Biochemist: The target is the protein GrpE from Epsilonproteobacteria: MADKEKNQEVETKEEESVESNEDVLDDANSSETEEESELKKCKDELKAWEDKYLRMHAEFENIKKRMEREKEKSVAYAQEQFARDLLPVIDSLELALSSIPDTEDGNSEHLAKLKEGVQLTLEQFVKTFEKHHIKVIEIDGGFDPNFHDAVMQVDSDEHESGQIVQVLQKGYMYKERLLRPAMVSVAK

The starting design is a 65-residue minibinder: GVEEEIKRLKKILEELAEKGELAAEILYELIDYVDKKYKDDPFTAQVIIEPVKKKFKEIWEELNQ

Backbone model:
Amino acid sequence: MADKEKNQEVETKEEESVESNEDVLDDANSSETEEESELKKCKDELKAWEDKYLRMHAEFENIKKRMEREKEKSVAYAQEQFARDLLPVIDSLELALSSIPDTEDGNSEHLAKLKEGVQLTLEQFVKTFEKHHIKVIEIDGGFDPNFHDAVMQVDSDEHESGQIVQVLQKGYMYKERLLRPAMVSVAK
Amino acid sequence: GVEEEIKRLKKILEELAEKGELAAEILYELIDYVDKKYKDDPFTAQVIIEPVKKKFKEIWEELNQ
């Protein structure tokens, strides 16, 4: 009398649990259930490997993007340092130009030709700088301590006090970054 | 003379520029301009190229560190 109560409570949720043929049915059910369980394990493992592959691929793409950004940043810093290192070349050419006397008695046309040649080459260098994002600092907007360095005060009848009179050394920008300020003289 | 110096410098700068060295690319453009513009005026070319040669030596040493 107690037997039917125990078996009936094993629940409708388990199909193999309560019959008197449990050993035979359990063997057959266990064999088929093991095959179904093993197939499900294989499918689950395949799915897990697919998910892992997709995740690894996404992580690789993220790493690749980060490395590309880091490369771009490193290249920008090297370009800034290079631009700064080339400024003495322009300064030397400008010094050479200022050291060639204007036409005067005794000057030959060779000196005028040399002066013109240096000047044209300086202009070409400035154009090449602009192609590579290196720009001369303008003084058209008046003195600005963020971009100009007033290193000398001079008397000038043509300028108001504090206005730029002369550029003593050109300043340069690289892509909105200051490479060096322009050195200027200002009126007293 | 200066023609041979320019030719050698252009070759080295061209090789460095092909490897992506920005310094070499800018200097090559300048040297090429001087070579073409002052082909018949070696004195002017020499005056112009001298500061570039000096700076190239400095850049070359930095690039090989």
């Amino acid at each position: 009398m107690a037997d039917k109560e125990k078996n009936q409570e094993v629940e409708t949720k388990e199909e193999e649990s309560v019959e008197s043929n449990e050993d035979v049915l359990d063997d057959a059910n266990s064999s088929e259930t093991e095959e179904e369980s093993e197939l499900k394990k294989c499918k689950d493992e395949l799915k897990a490997w697919e998910d892992k592959y997709l995740r690894m691929h996404a992580e690789f793409e993220n790493i690749k993007k980060r490395m590309e950004r880091e490369k771009e940043k490193s290249v920008a810093y090297a370009q800034e340092q290079f631009a700064r290192d080339l400024l003495p070349v322009i300064d030397s050419l400008e010094l050479a130009l200022s050291s060639i006397p204007d036409t005067e008695d005794g000057n030959s046309e060779h000196l005028a030709k040399l002066k013109e040649g240096v000047q044209l080459t300086l202009e070409q260098f400035v154009k090449t700088f602009e192609k590579h994002h290196i720009k001369v600092i303008e003084i058209d907007g008046g003195f600005d301590p963020n971009f100009h360095d007033a290193v000398m005060q001079v008397d000038s009848d043509e300028h108001e006090s504090g206005q730029i009179v002369q550029v003593l050394q050109k300043g340069y920008m690289y892509k909105e970054r200051l490479l060096r300020p322009a050195m200027v003289s200002v009126a007293k | 003379g200066v023609e041979e110096e320019i030719k050698r410098l252009k070759k080295i700068l061209e090789e460095l520029a092909e490897k992506g060295e920005l310094a070499a690319e800018i200097l090559y453009e300048l040297i090429d301009y001087v070579d073409k513009k002052y082909k018949d005026d070696p004195f002017t070319a020499q005056v112009i190229i001298e500061p570039v040669k000096k700076k190239f030596k400095e850049i070359w040493e930095e690039l090989n560190q």

How does it sit?

Structural biologist: All the structures and outcomes here are computed, and none comes from an assay. The binder lays its second and third helices against a helical surface of GrpE. Binder residues Leu22, Ile26, Leu27 and Leu30 cover a largely hydrophobic patch around target Phe82, Leu86, Phe125 and His132. The binder's third helix runs from target Leu114 past Leu93 to Asp85, and binder Glu29 forms a salt bridge with target Lys131.

Biochemist: What happens in the first trial, Arg8→Lys/Ala23→Ser/Ile26→Ala?

Structural biologist: Arg8, in the first helix, has no lasting target contact. In the second, Ala23 grazes target Phe82, and Ile26 rests against target Leu86 and His132. Predicted binding is weaker, and no reliable pose emerges. Lost hydrophobic contact is plausible, but this trial cannot separate the substitutions.

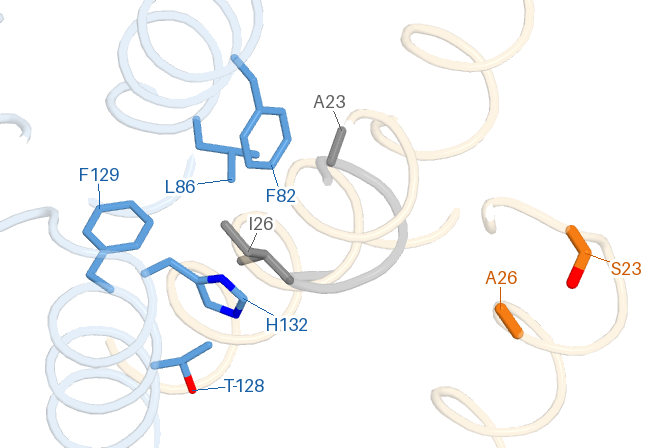
Ile26→Ala and Ala23→Ser are overlaid on the starting pose near target Phe82, Leu86 and His132, with old side chains gray, new ones orange and target residues blue. The close-ups each come from a single predicted structure, whose polar contacts are dashed; some don't hold up in repeat predictions, and the text doesn't count them.

Biochemist: And Ile26→Ala alone?

Structural biologist: This trims the side chain lying on target Leu86 and His132. The variant is less likely to bind, by the model, and has no dependable placement. Alanine probably leaves empty a space that isoleucine fills.

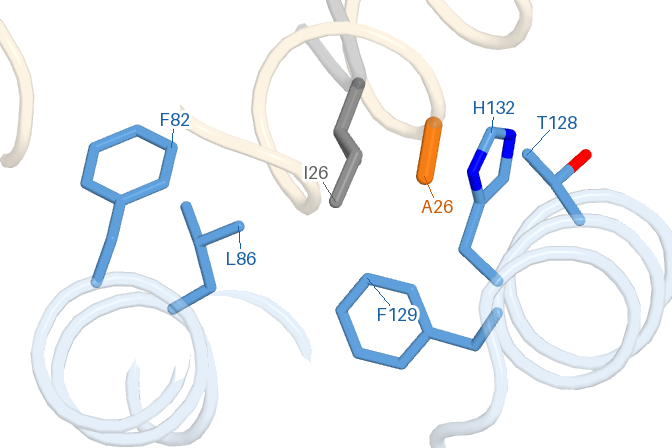
Ile26→Ala is shown beside target Phe82, Leu86 and His132.

Biochemist: What about Ile26→Lys/Thr44→Val/Glu58→Lys?

Structural biologist: Besides Ile26, this changes two third-helix residues: Thr44, which touches target Leu114 and Gly117, and Glu58, which has no consistent partner. Predicted binding weakens, with no trustworthy pose. Burying lysine's charge near target Leu86 could be costly, though the other substitutions may contribute.

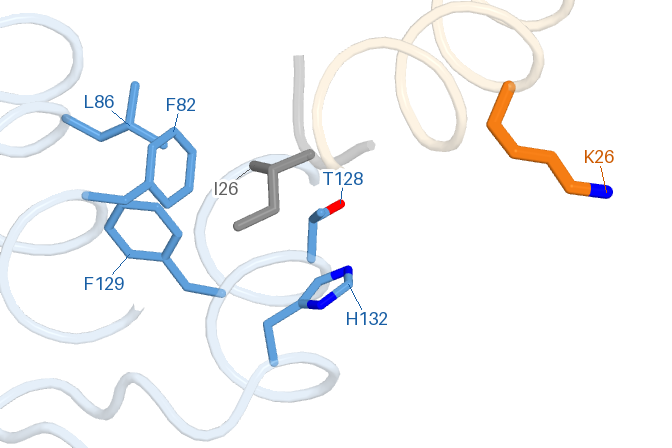
Ile26→Lys is overlaid on the starting pose near target Phe82, Leu86 and His132.

Biochemist: How does Leu22→Glu/Ile26→Leu/Lys55→Gly fare?

Structural biologist: Leu22 lies against target Gln79, Phe82 and His132, next to binder Ile26. Lys55, in the third helix, touches target Asp85 and Val89 and hydrogen-bonds to the Asp85 backbone. By the model, this combination is less likely to bind. Its contacts are uncertain, but glutamate may be a poor replacement for leucine against an aromatic ring.

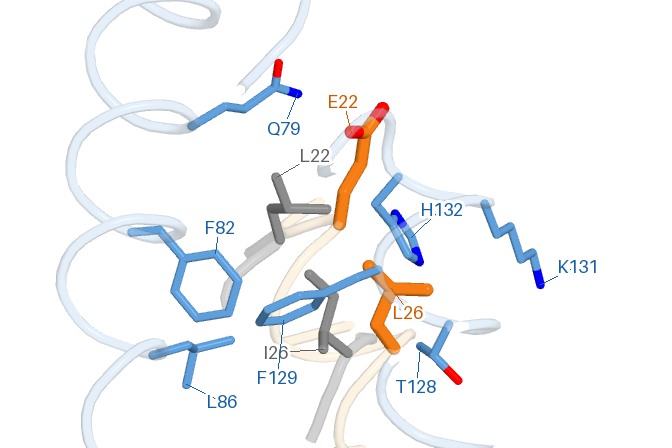
Ile26→Leu and Leu22→Glu are overlaid on the starting pose near target Gln79, Phe82, Leu86 and His132.

Biochemist: And Ala23→Glu/Asp41→Leu/Pro51→Arg?

Structural biologist: Ala23 and the loop residue Asp41 only brush target Phe82 and Lys113, respectively. Pro51, in the third helix, sits on target Ser92 and Leu93. Predicted binding is weaker, without a settled pose. Two small nonpolar residues become large and charged, which may crowd the interface.

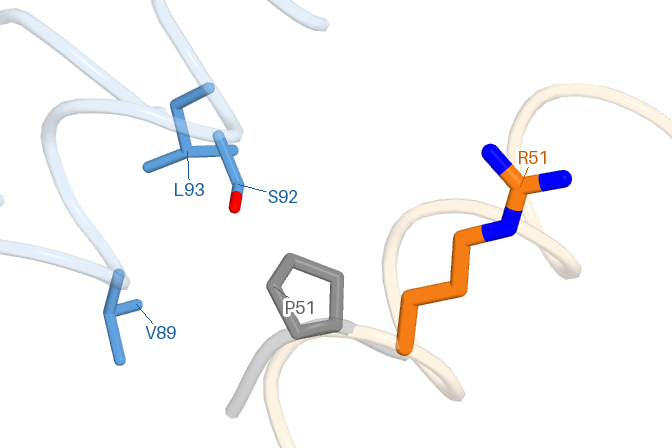
Pro51→Arg appears with target Val89, Ser92 and Leu93.

Biochemist: What does Pro51→Phe do by itself?

Structural biologist: It replaces the compact ring against target Ser92 and Leu93. The model finds the variant less likely to bind and cannot place it reliably. Since phenylalanine is nonpolar, size may be the difficulty, which would also fit the arginine variant.

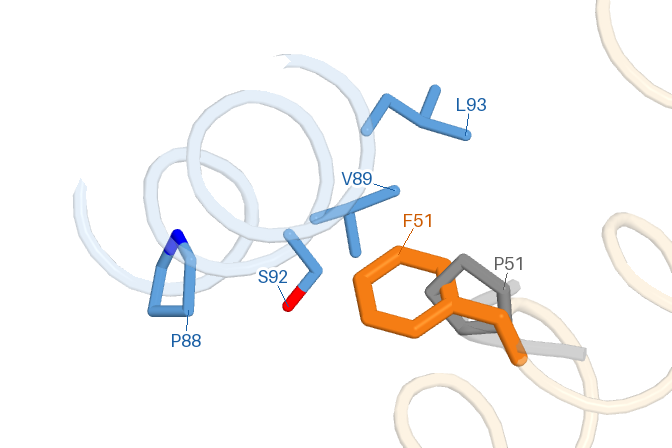
Pro51→Phe is overlaid on the starting pose near target Pro88, Val89, Ser92 and Leu93.

Biochemist: What comes of Tyr33→Phe/Val34→Ile/Lys55→Arg?

Structural biologist: In the second helix, Tyr33 meets target Thr121 and Gln124, while Val34 skims Thr121. Lys55 holds its hydrogen bond to the backbone of target Asp85. Predicted binding is weaker, so the starting sequence remains the working design. Each substitution is conservative, and there are no dependable contacts to explain the result.

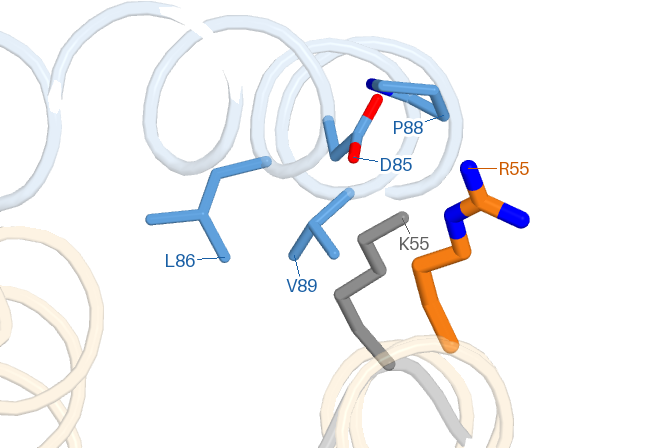
Lys55→Arg is shown with target Asp85, Leu86, Pro88 and Val89.

Biochemist: And Leu30→Ile/Val52→Ile/Lys55→Gly?

Structural biologist: Leu30 rests on target Phe125, Val52 in the third helix just reaches target Val89, and Lys55 lies across target Asp85 and Val89. Predicted binding is much stronger, and this becomes the working design. Ile30 touches target Gln124 as well as Phe125, Ile52 settles against target Val89 and Leu93, and Gly55 makes only glancing contact with Val89.

Elsewhere, binder Leu22, Ile26 and Ile48 pick up target Tyr174, Thr128 and Gly117, respectively, while binder Tyr38 loses its hydrogen bond to the Gly117 backbone. Fuller hydrophobic packing and removal of a long lysine may let the helices seat better, but no single substitution can take the credit.

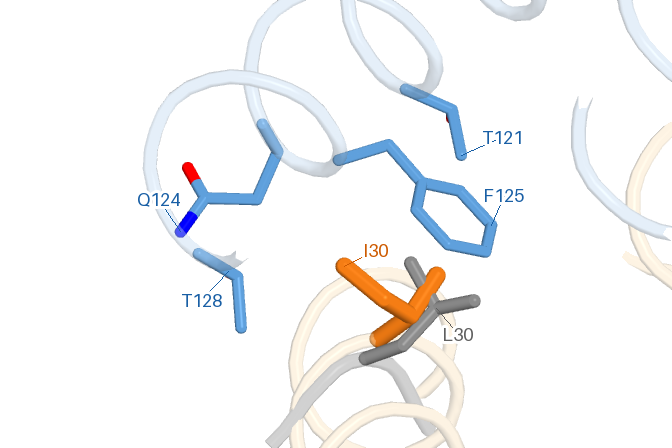
Leu30→Ile appears among target Thr121, Gln124, Phe125 and Thr128.

Biochemist: From there, what about Ala23→Ser/Ile30→Leu/Asp41→Asn?

Structural biologist: Ala23 now nestles against target Phe82 and Leu86, Ile30 meets target Gln124 and Phe125, and Asp41 forms a salt bridge with target Lys113. The variant is far less likely to bind, by the model, and its pose is unresolved. A hydroxyl in a nonpolar patch, the return to leucine and the lost charge could each matter.

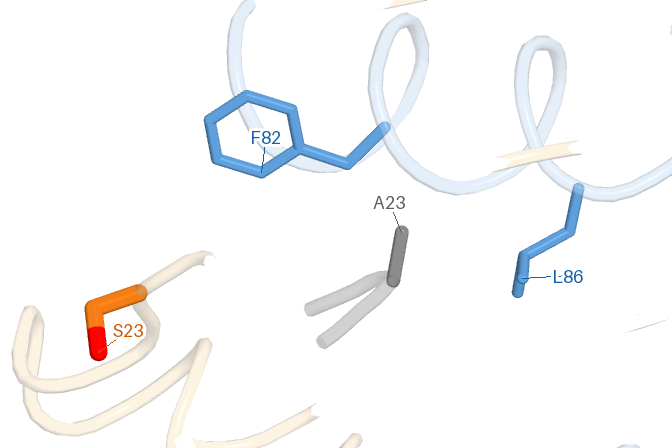
Ala23→Ser is overlaid on the working design's pose beside target Phe82 and Leu86.

Biochemist: What happens with Glu29→Ile?

Structural biologist: Glu29, in the second helix, touches target Thr128, pairs with Lys131 and hydrogen-bonds to His132. Predicted binding becomes much weaker, with no convincing pose. Isoleucine can make neither polar interaction, which probably accounts for the loss.

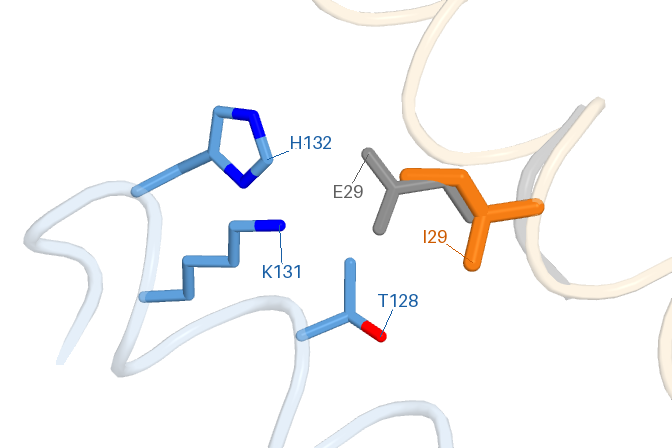
Glu29→Ile is shown with target Thr128, Lys131 and His132.

Biochemist: And Ile26→Phe?

Structural biologist: In the working design, Ile26 is surrounded by target Leu86, Thr128, Phe129 and His132. With phenylalanine, binding is far less likely by the model, and no clear arrangement emerges. The ring may be too bulky for a pocket that alanine seems too small to fill.

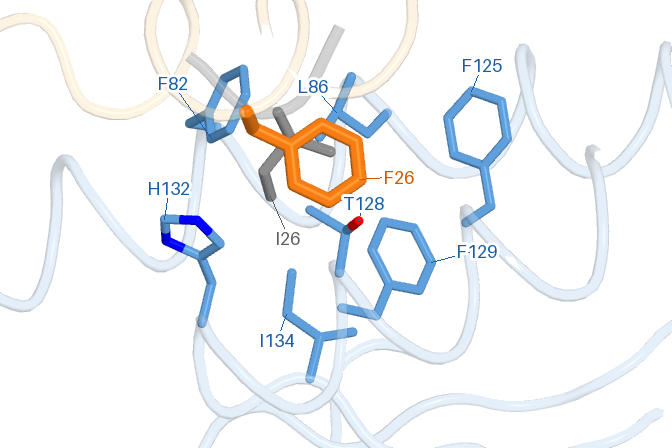
Ile26→Phe appears among target Phe82, Leu86, Thr128, Phe129 and His132.

Biochemist: How does Asp41→Glu compare?

Structural biologist: Asp41 supplies the loop's salt bridge to target Lys113. Predicted binding is much weaker, even though the charge is retained. There is no reliable pose to show why, but the extra methylene might misplace the carboxylate or disturb the loop.

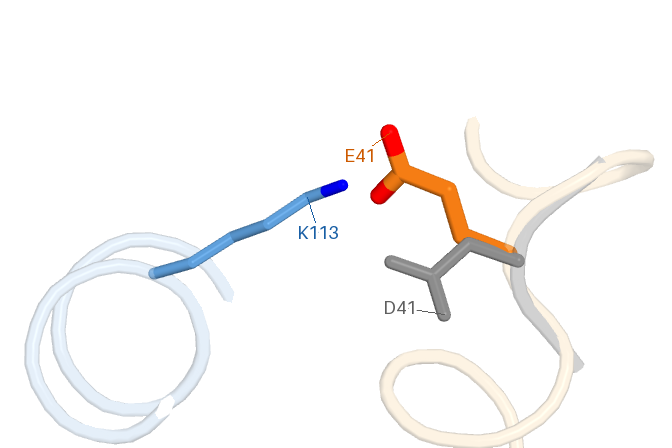
Asp41→Glu is overlaid on the working design's pose beside target Lys113.

Biochemist: What about Pro51→Ala?

Structural biologist: Pro51 here contacts target Ser92, Leu93 and Ala96. The variant is more likely to bind, by the model, and the substitution joins the working design. Ala51 stays against target Leu93, and its backbone hydrogen-bonds to target Ser92. Binder Ile26 gains target Phe82, while binder Glu21 loses it and binder Leu22 leaves target His132 and Tyr174. Proline tends to distort a helix, so alanine probably allows a more regular backbone without the bulk of phenylalanine or arginine.

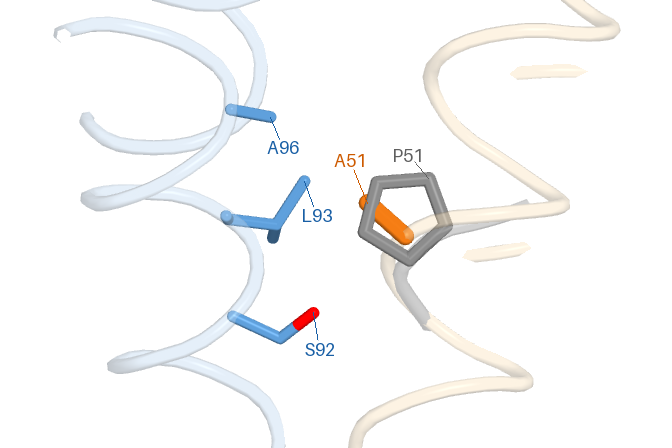
Pro51→Ala is shown against target Ser92, Leu93 and Ala96.

Biochemist: And Val34→Leu?

Structural biologist: Val34 has only marginal contact with target Thr121. Predicted binding is far weaker, and the pose is uncertain. That slight contact does not explain so large an effect; leucine may upset the binder's own packing.

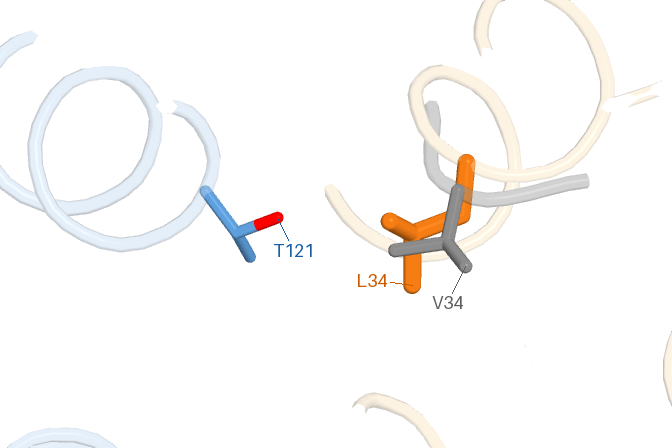
Val34→Leu appears next to target Thr121.

Biochemist: What does Phe43→Val do?

Structural biologist: Phe43, early in the third helix, leans on target Leu114. Predicted binding is essentially unchanged, and the working design keeps phenylalanine. Val43 merely brushes target His110, while binder Tyr33 regains target Thr121. The ring seems dispensable, perhaps because binder Thr44 and Val47 also cover target Leu114.

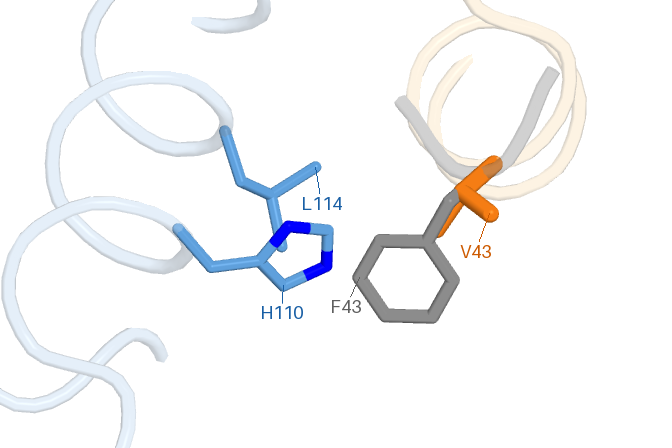
Phe43→Val is shown near target His110 and Leu114.

Biochemist: How about Ala23→Phe/Tyr33→Ser/Phe43→Ser?

Structural biologist: These residues rest on target Leu86, Gln124 and Leu114, respectively. The model makes this variant much less likely to bind and gives it no firm placement. Phenylalanine may not fit where alanine sits, and the serines remove aromatic surface, but the effects cannot be separated.

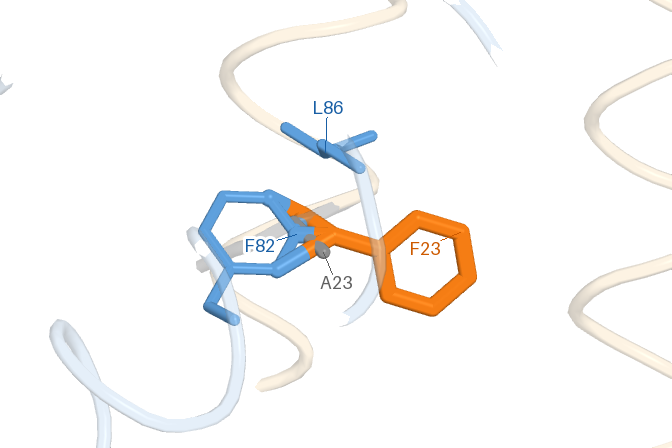
Ala23→Phe appears beside target Phe82 and Leu86.

Biochemist: And Tyr33→His?

Structural biologist: Tyr33 lies along target Gln124. With histidine, predicted binding is much weaker. His33 scarcely reaches Gln124, and the backbone hydrogen bond to target Ser92 moves from binder Ala51 to Gly55. The smaller, more polar ring probably gives less support, letting the binder shift.

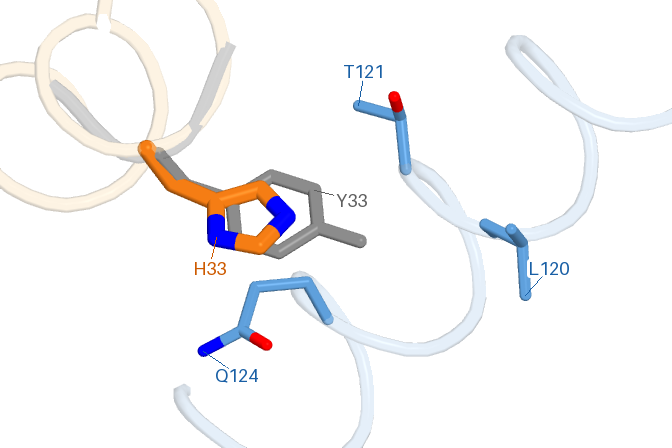
Tyr33→His is shown with target Leu120, Thr121 and Gln124.

Biochemist: Which design comes out best overall?

Structural biologist: The one carrying Leu30→Ile/Pro51→Ala/Val52→Ile/Lys55→Gly. Its predicted binding is much stronger than the starting design's, and its interface is modelled with confidence. Its sequence is: GVEEEIKRLKKILEELAEKGELAAEILYEIIDYVDKKYKDDPFTAQVIIEAIKKGFKEIWEELNQ

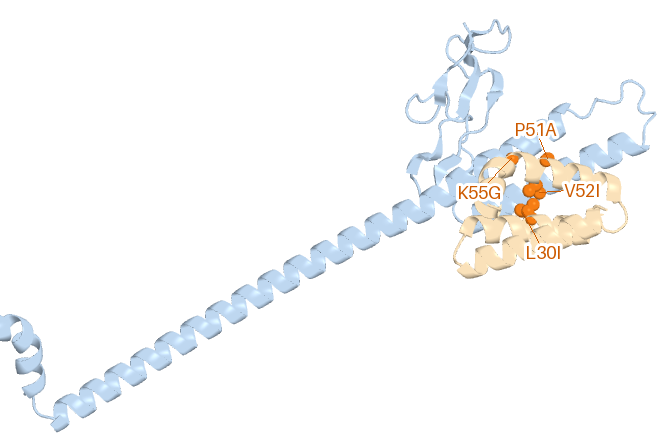
The whole complex shows the target in pale blue and the binder in pale orange, with side chains that differ from the start as orange spheres.

Biochemist: So what does this target want from a binder?

Structural biologist: The predictions favor closely fitted nonpolar side chains along two helices. On the binder's second helix, Leu22, a small Ala23, a medium-sized Ile26 and Leu27 cover target Phe82 and Leu86, while Ile30 meets target Phe125 and Tyr33 lies on target Gln124. On the third, Ile48 covers target Val118 and Thr121, and Ile52 covers target Val89 and Leu93. Binder position 51 favors small, helix-forming alanine. Ile30, Ile52 and Gly55 are supported only as a group, and position 43 tolerates valine.

Among polar contacts, the predictions favor keeping binder Glu29 opposite target Lys131, and aspartate rather than glutamate at binder position 41, near target Lys113. On the binder, they argue against alanine or phenylalanine at 26, a bulky residue at 51, histidine at 33 and leucine at 34. Shape appears to matter alongside chemical class, since even one added methylene can greatly weaken predicted binding.